A nanobody against the DUF3717 domain-containing protein of Burkholderia

The target is a DUF3717 domain-containing protein from Burkholderia, and the sequence shown may be one domain of it. The binder is a nanobody, a single antibody domain of 122 residues that usually meets its target through three loops. Residues in both chains are numbered straight along the sequence.

Target sequence: MTDSSLTRLDALDIDTVVHRMQQDPGDIVFEQRVSIPEAEVLCCRYKGERFNVKFDLDYGVCVERVGKLSDEDIAEIVRWLAKEAG
Starting binder sequence: QVQLQESGGGLVQAGGSLRLSCAASGTILSTKTTGWYRQAPGKERELVAGIFSSGNAIYADSVKGRFTISRDNAKNTVYLQMNSLKPEDTAVYYCAVGKNLFRRNTGGVDYWGQGTQVTVSS

Every verdict on binding below comes from a score computed for a modelled interface, not from a measurement, and the structures are modelled too. Whether any of these designs really binds is unknown.

The target's site combines helix residues (D10, A11, D15), strand residues (R33, S35, I36, A39, E40, F55, D56, V61) and loops (L12, D13, L57, D58, G60). It is rich in acids, with R33 as a positive exception and L57 as a greasy spot. In the starting binder, K32 of the first loop pairs with the target's D13. From the second loop, F52 lies against E40, S53 hydrogen-bonds to D15 and R33, S54 to E40, N56 to E40 and the backbone of I36, and I58 covers L57. From the third loop, K99 rests on A11 and D13, N100 bonds to the backbone of D10 and L12, F102 covers D10, L57 and G60, and R103 pairs with D58 while sharing backbone hydrogen bonds with L57.

Each variant is compared with the template, the best design so far. A variant that ranks ahead becomes the new template; otherwise the template stays.

If S to T at position 54 and I to P at position 58 went into the binder together, would the complex with the target be more or less stable? Both residues sit in the second loop. S54 hydrogen-bonds to the target's E40, and I58 lies against L57.

More stable, by prediction, and this variant becomes the template. T54 keeps the bond to E40 and also touches R33, while P58 still covers L57. S53 loses its bond to R33. The contacts change little, so they explain only part of the gain; proline's stiffness may help hold the loop in shape. Nothing here separates the two changes.

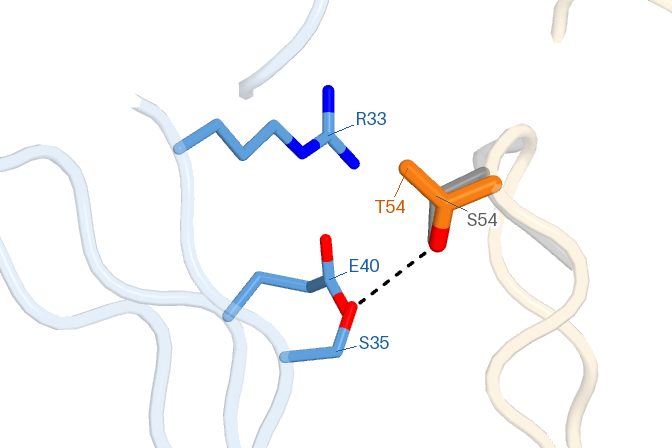
S to T at position 54, with the old side chain in gray, the new one in orange and the target's R33, S35 and E40 in blue. Only one of the repeated predictions is pictured each time, with dashes for its possible hydrogen bonds; a bond that most other predictions lack is treated as absent in the text.

Characterise the effect of S to A at position 53 plus N to D at position 56 on binding to the target. In the template, S53 hydrogen-bonds to D15. N56 touches S35 and hydrogen-bonds to E40 and to the backbone of I36 and A39.

Unfavourable: binding is predicted to suffer badly, and the template stays. The model settles on no dependable placement, so there are no new contacts to read. A likely reason is charge: D56 would put a negative group beside the target's negative E40.

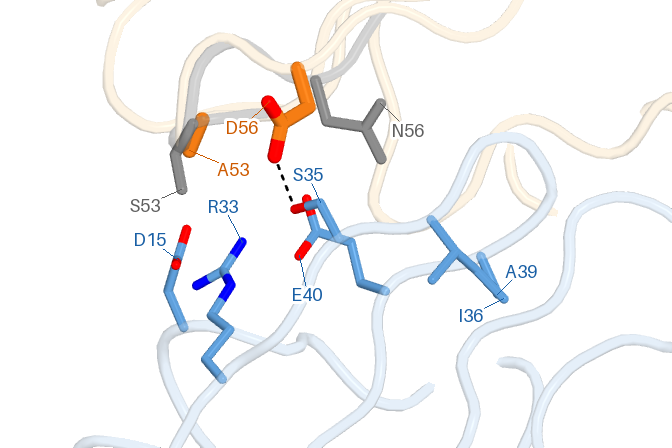
S to A at position 53 and N to D at position 56, with the target's D15, R33, S35, I36, A39 and E40.

Is N to Q at position 100 with R to K at position 103 predicted to bring about stronger binding than that of the template? Both are third-loop residues. N100 hydrogen-bonds to the backbone of D10 and L12. R103 pairs with D58, touches L57 and D58, and shares backbone hydrogen bonds with L57.

No, binding is predicted to weaken greatly, and the template is kept. K103 does its job well on paper: it keeps the old contacts and adds a salt bridge to E38. Q100 keeps the bond to L12 but loses the one to D10, and now touches L12 and F55. The binder's D61 also comes close to E38, which has the same charge. Glutamine is one carbon longer than asparagine, and that extra length may spoil the fit.

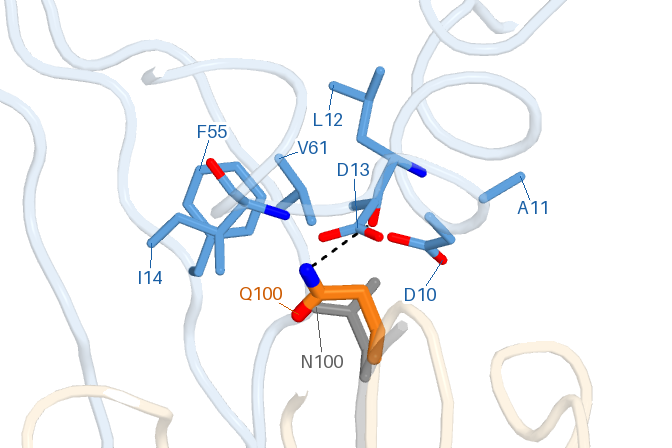
N to Q at position 100, with the target's D10, A11, L12, D13, I14, F55 and V61.

Does the variant with N to D at position 100 and L to F at position 101 still hold onto the target as well as before? N100 makes its two bonds to the backbone of D10 and L12, while its neighbour L101 only grazes L57.

No, it is predicted to hold on much less well, so the template does not change. No trustworthy pose emerges. Aspartate is close to asparagine in size but carries a negative charge, which is probably unwelcome so near D10 and D13. What F101 adds or costs cannot be told apart from this.

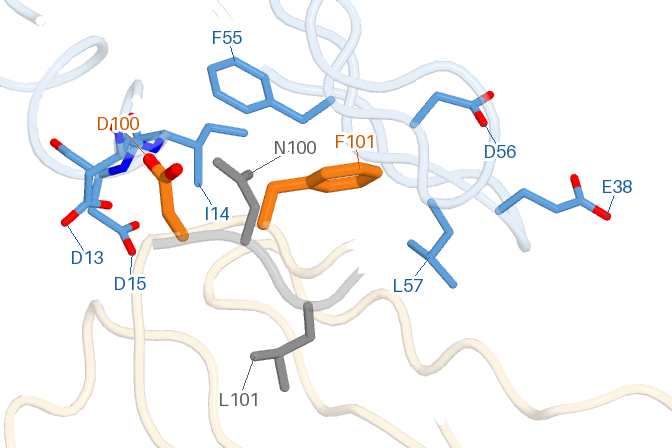
N to D at position 100 and L to F at position 101, laid onto the earlier design's pose, with the target's D13, I14, D15, E38, F55, D56 and L57.

How would you describe the impact of F to W at position 52 and N to D at position 56 on binding? F52 lies against E40 and L57 in the template. N56 touches S35, bonds to E40 and bonds to the backbone of I36 and A39.

Negative, most likely, and by a wide margin; the template carries on. The modelled position of the loop is too uncertain to read. The acid at 56 again faces E40, so repulsion is a fair guess, though the larger ring at 52 could also contribute.

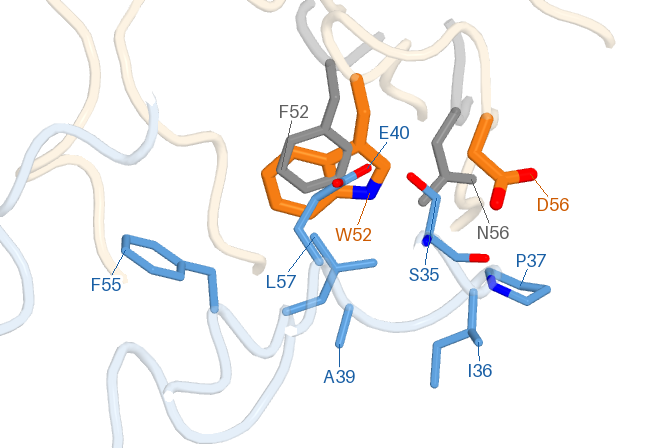
F to W at position 52 and N to D at position 56, with the target's S35, I36, P37, A39, E40, F55 and L57.

Could N to D at position 56 combined with F to K at position 102 be expected to boost the binder's affinity for the target? N56 has the same strand contacts as before, with S35, I36, A39 and E40. F102, in the third loop, spreads over D10, L57 and G60.

No, the pair is predicted to reduce binding severely, and the template remains. The model gives no reliable new contacts. Lysine might be drawn to D10, but it lacks the aromatic face that covers L57, which may matter more. The change at 56 could be just as much to blame.

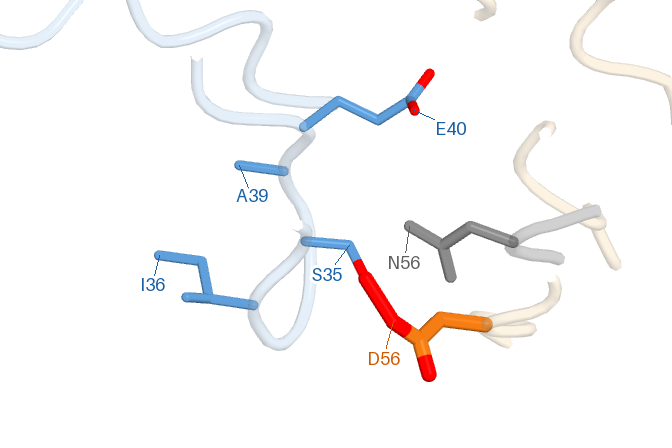
N to D at position 56, with the target's S35, I36, A39 and E40.

If F to R at position 52 and K to M at position 99 went into the binder, would the complex with the target be more or less stable? F52 lies against E40 and L57. K99, in the third loop, rests on A11 and D13.

Much less stable, according to the prediction, so neither change is carried forward. The pose cannot be trusted in detail. Methionine is long like lysine but has no charge, so the acidic D13 probably loses a favourable partner. R52 might have attracted E40, yet no such gain shows in the outcome.

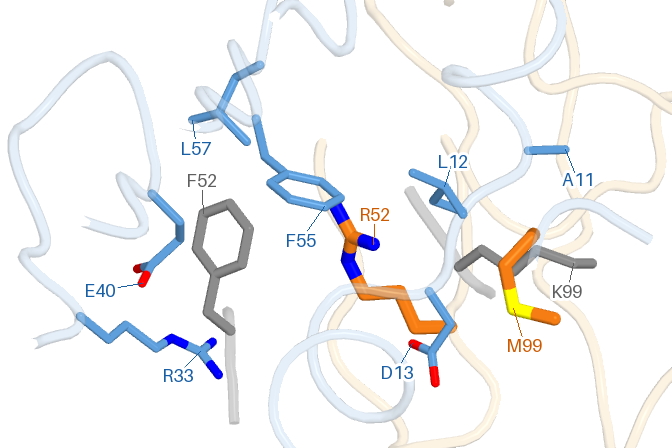
F to R at position 52 and K to M at position 99, with the target's A11, L12, D13, R33, E40, F55 and L57.

Characterise the effect of F to H at position 52 and N to V at position 100 on binding to the target. F52 covers parts of E40 and L57, and N100 holds the backbone of D10 and L12 through two hydrogen bonds.

Unfavourable: binding is predicted to drop sharply, and the template stands. No clear placement comes out of the model. Valine's side chain cannot hydrogen-bond at all, so both bonds to the target's backbone would be lost, a plausible cause. H52 may add its own cost.

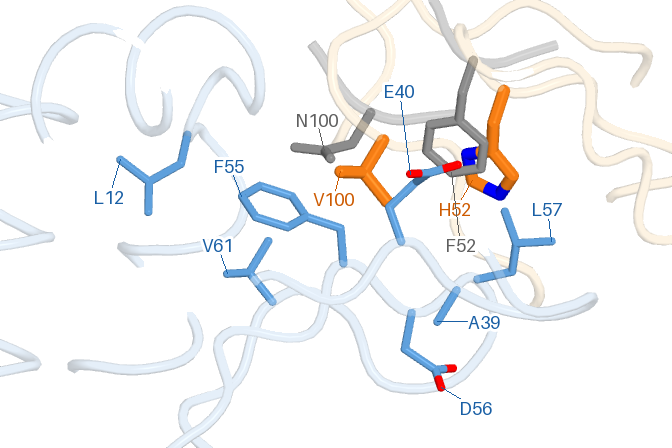
F to H at position 52 and N to V at position 100, with the target's L12, A39, E40, F55, D56, L57 and V61.

Is T to K at position 31 with S to N at position 53 predicted to bring about stronger binding than that of the template? T31, in the first loop, only brushes D15. S53 hydrogen-bonds to the same D15.

No, the predicted binding is far weaker, and the template is unchanged. N53 keeps the bond to D15, but K31 finds no lasting contact despite the acids nearby. Around them, K32 loses its salt bridge with D13, T54 its bond to E40, and N56 its bond to the backbone of I36. The loosened second loop probably accounts for much of the drop, though the contacts don't show which change causes it.

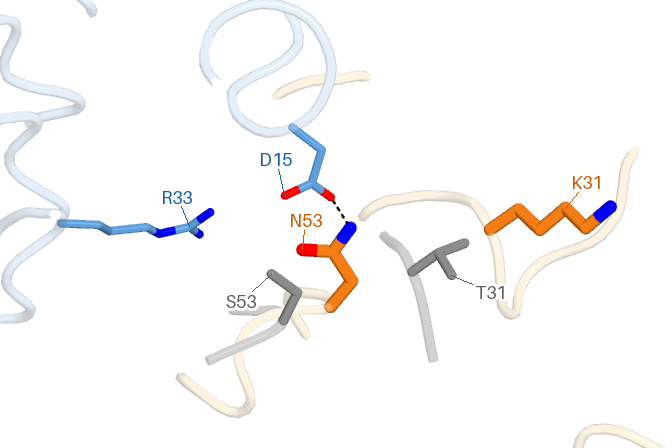
S to N at position 53 and T to K at position 31, with the target's D15 and R33.

Does the variant with P to A at position 58 and L to A at position 101 still hold onto the target as well as before? P58 lies against L57, and L101 just reaches the same residue from the third loop.

No, it is predicted to hold on far less well, and the template keeps its place. The model offers no firm pose. Both changes trim nonpolar surface near L57, which may leave that greasy residue poorly covered. They were made together, so their shares are unknown.

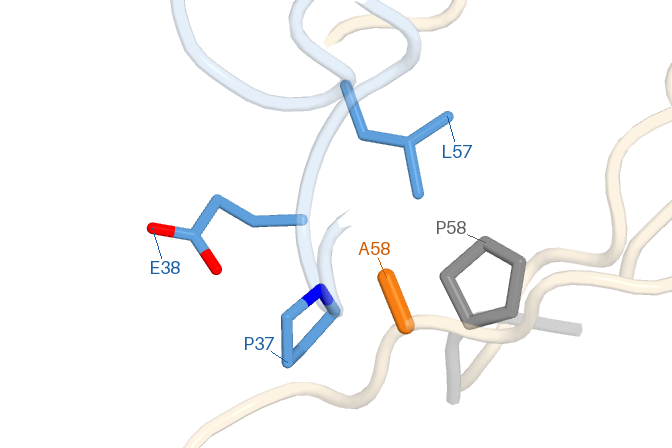
P to A at position 58, with the target's P37, E38 and L57.

How would you describe the impact of N to Y at position 100 and R to M at position 103 on binding? N100 bonds to the backbone of D10 and L12. R103 forms a salt bridge with D58, touches L57 and D58, and bonds backbone to backbone with L57.

Negative, most likely, and strongly so; the template is retained. New contacts can't be read with any confidence. Methionine has no charge to offer D58, so the salt bridge must go, which may explain part of the loss. Tyrosine is also much bulkier than asparagine.

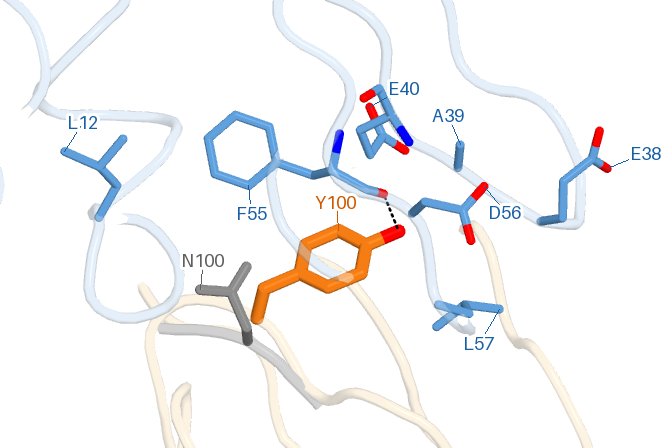
N to Y at position 100, with the target's L12, E38, A39, E40, F55, D56 and L57.

Could N to S at position 56 and P to V at position 58 be expected to boost the binder's affinity for the target? N56 touches S35 and bonds to E40 and to the backbone of I36 and A39, while P58 covers L57.

No, the pair is predicted to reduce binding heavily, and the template is left as it was. The interface is not modelled clearly enough to describe. Serine is polar but shorter than asparagine, so it may not reach all those partners. Valine keeps a nonpolar group at 58, but its effect can't be separated.

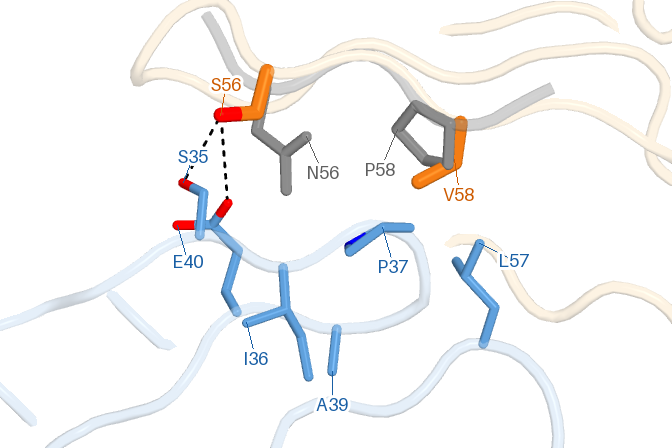
N to S at position 56 and P to V at position 58, with the target's S35, I36, P37, A39, E40 and L57.

If K to E at position 99 and F to N at position 102 went into the binder, would the complex with the target be more or less stable? K99 rests on A11 and D13, and F102 covers D10, L57 and G60.

Far less stable, as predicted, so the template goes on without them. Once more there is no dependable pose. Glutamate reverses the charge at 99 and would face the acidic D13, so repulsion is likely. The loss of the aromatic ring at 102 may weigh as well.

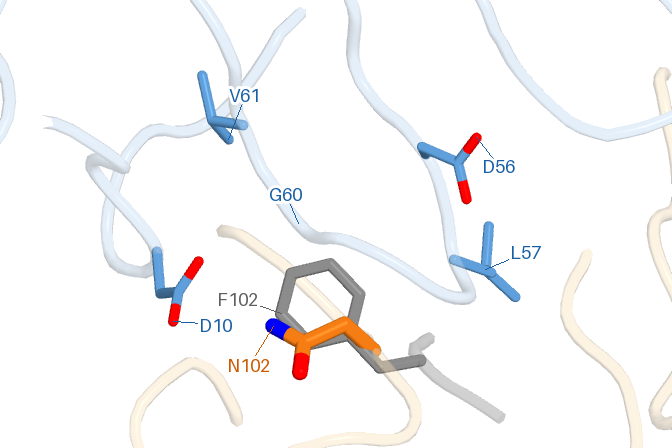
F to N at position 102, with the target's D10, D56, L57, G60 and V61.

Characterise the effect of F to L at position 52 and S to A at position 53 on binding to the target. F52 lies against E40 and L57, and S53 hydrogen-bonds to D15.

Unfavourable: a large loss of binding is predicted, and the template holds. The model leaves the new contacts undefined. Alanine has no hydroxyl, so the side-chain link to D15 is probably gone. Leucine is still greasy but not aromatic, and its part in the loss is open.

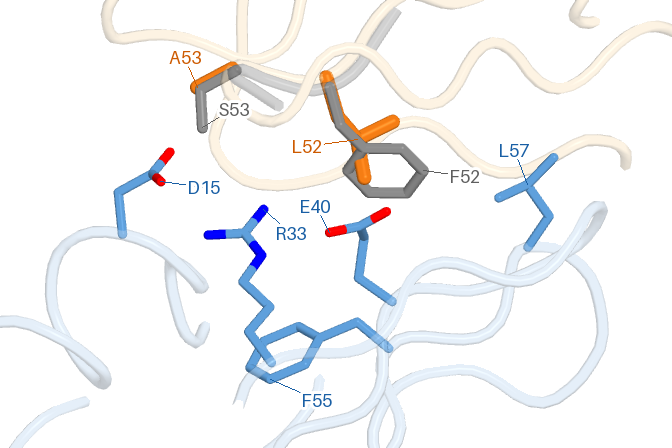
F to L at position 52 and S to A at position 53, laid onto the earlier design's pose, with the target's D15, R33, E40, F55 and L57.

Is T to G at position 31 with T to S at position 54 predicted to bring about stronger binding than that of the template? T31 only skims D15. T54 touches R33 and E40 and hydrogen-bonds to E40.

Yes, the prediction is for tighter binding, and this variant becomes the new template. G31 still only skims D15. S54 keeps the bond to E40 but no longer rests on R33, while S53 regains its bond to R33. K32 loses its salt bridge with D13. With gains and losses this mixed, the contacts don't explain the improvement, nor do they say which change brings it.

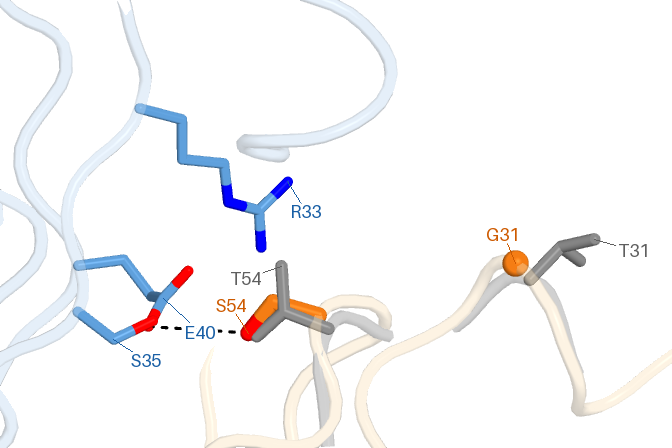
T to S at position 54 and T to G at position 31, with the target's R33, S35 and E40.

Does the variant with F to H at position 52 and S to Q at position 54 still hold onto the target as well as before? In the new template, F52 lies against E40, and S54 hydrogen-bonds to E40.

No, it is predicted to hold on much less well, and the template stays. The binder moves on the target, and neither H52 nor Q54 keeps a steady contact. F102 now reaches D56 and V61, but S53 loses R33, and N56 loses S35 and the backbone of I36. Glutamine is much larger than serine and may not fit at 54, though H52 could equally be at fault.

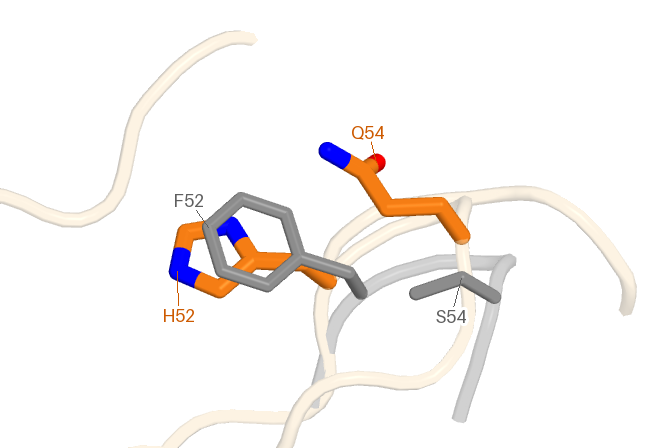
F to H at position 52 and S to Q at position 54, with the old binder laid onto the new pose and no target residue close enough to be drawn.

How would you describe the impact of S to R at position 54 and R to F at position 103 on binding? S54 hydrogen-bonds to E40. R103 pairs with D58, touches L57 and D58, and shares backbone bonds with L57.

Negative, most likely, with a large predicted loss, so the template is kept. R54 does gain a salt bridge with E40, but it also sits near R33, which has the same charge. F103 keeps its backbone bonds and its touch on L57 and D58, but not the salt bridge. The binder shifts: F102 meets D56 and V61, F52 leaves E40, and S53 loses both D15 and R33. Repulsion from R33 may help push the second loop away.

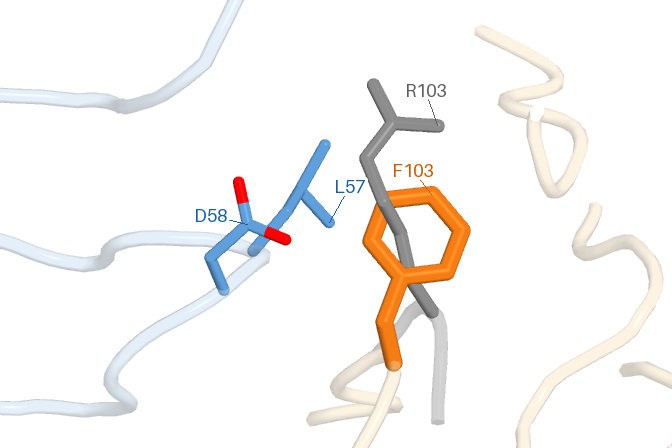
R to F at position 103, with the target's L57 and D58.

Could G to T at position 31 and N to Q at position 100 be expected to boost the binder's affinity for the target? G31 barely meets D15, and N100 bonds to the backbone of D10 and L12.

No, binding is predicted to fall far, and the template does not change. T31 also barely meets D15, and K32 recovers its salt bridge with D13, yet this doesn't rescue the variant. Q100 loses both backbone bonds and rests on F55 and V61 instead. The longer side chain probably overshoots the spot that asparagine fills.

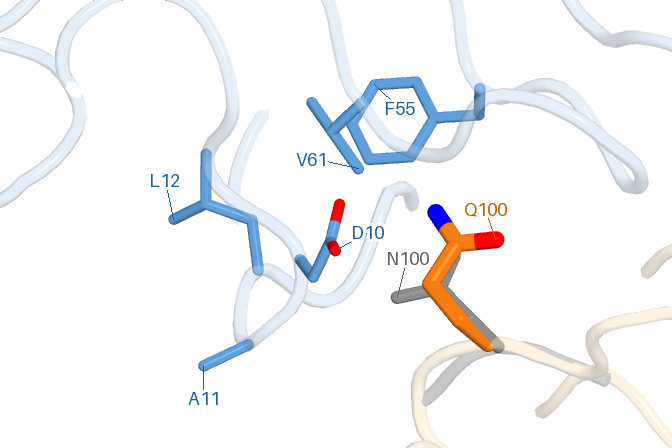
N to Q at position 100, with the target's D10, A11, L12, F55 and V61.

If F to I at position 52 and K to I at position 99 went into the binder, would the complex with the target be more or less stable? F52 lies against E40, and K99 rests on A11 and D13.

Much less stable, the prediction says, and the template stands. No reliable pose is available. Isoleucine at 99 has no positive charge for D13, a likely cost. At 52 it is nonpolar but lacks the aromatic ring, and the two effects can't be split.

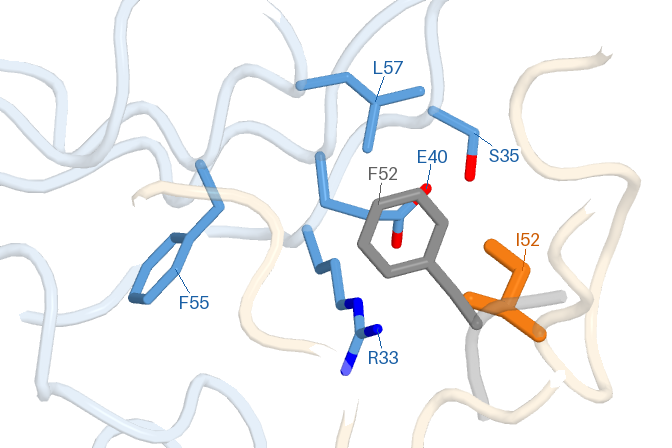
F to I at position 52, laid onto the earlier design's pose, with the target's R33, S35, E40, F55 and L57.

The best design overall is the template that came from T to G at position 31 with T to S at position 54. Position 54 is back to its original serine, so this design differs from the start only by G31 and P58. It is predicted to bind far better than the start, with moderate confidence in its modelled interface.

Final binder sequence: QVQLQESGGGLVQAGGSLRLSCAASGTILSGKTTGWYRQAPGKERELVAGIFSSGNAPYADSVKGRFTISRDNAKNTVYLQMNSLKPEDTAVYYCAVGKNLFRRNTGGVDYWGQGTQVTVSS

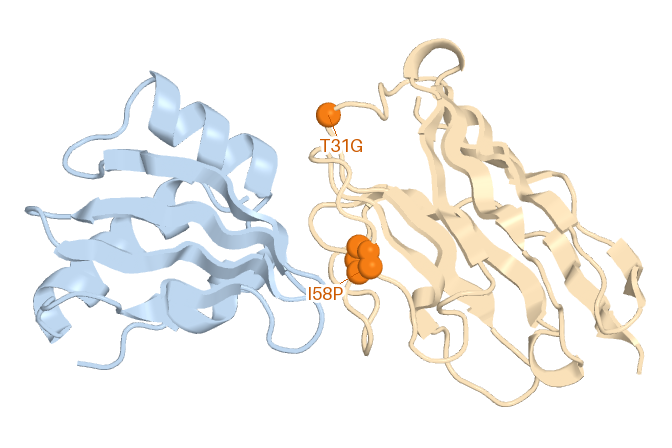
The whole final complex, with the target in pale blue, the binder in pale orange and the side chains that differ from the start as orange spheres.

What does this target want from a binder? The predictions favor a second loop that meets the strands with small or medium polar groups. N56 looks central: it reaches S35, E40 and the backbone of I36 and A39, and aspartate fares badly there alongside three different partners, as does serine in its one trial. S53 suits D15 and R33; alanine does poorly there twice, and asparagine once even though it keeps the D15 bond. At 54, a small hydroxyl residue bonding to E40 is favored. Serine and threonine both appear in designs predicted to improve, while glutamine and arginine appear only in poor ones.

An aromatic F52 is the safest choice by these predictions, since tryptophan, histidine, arginine, leucine and isoleucine all come with large losses, though never alone. P58 over L57 is favored over alanine and valine, with the same doubt.

In the third loop, the predictions favor keeping N100: glutamine, aspartate, valine and tyrosine all accompany large losses. K99 gives a positive charge near D13, F102 an aromatic cover for L57, and R103 a salt bridge to D58. Each of these was changed only alongside another residue, so its own weight is uncertain. The salt bridge from K32 to D13 seems dispensable, because the best design lacks it.

Above all, the predictions favor adding no acids that would face this acidic surface, and not swapping a side chain that fits for a longer one just to gain a charge or a contact. Q100 and R54 each made new contacts, and the variants that carried them were still predicted to bind far worse.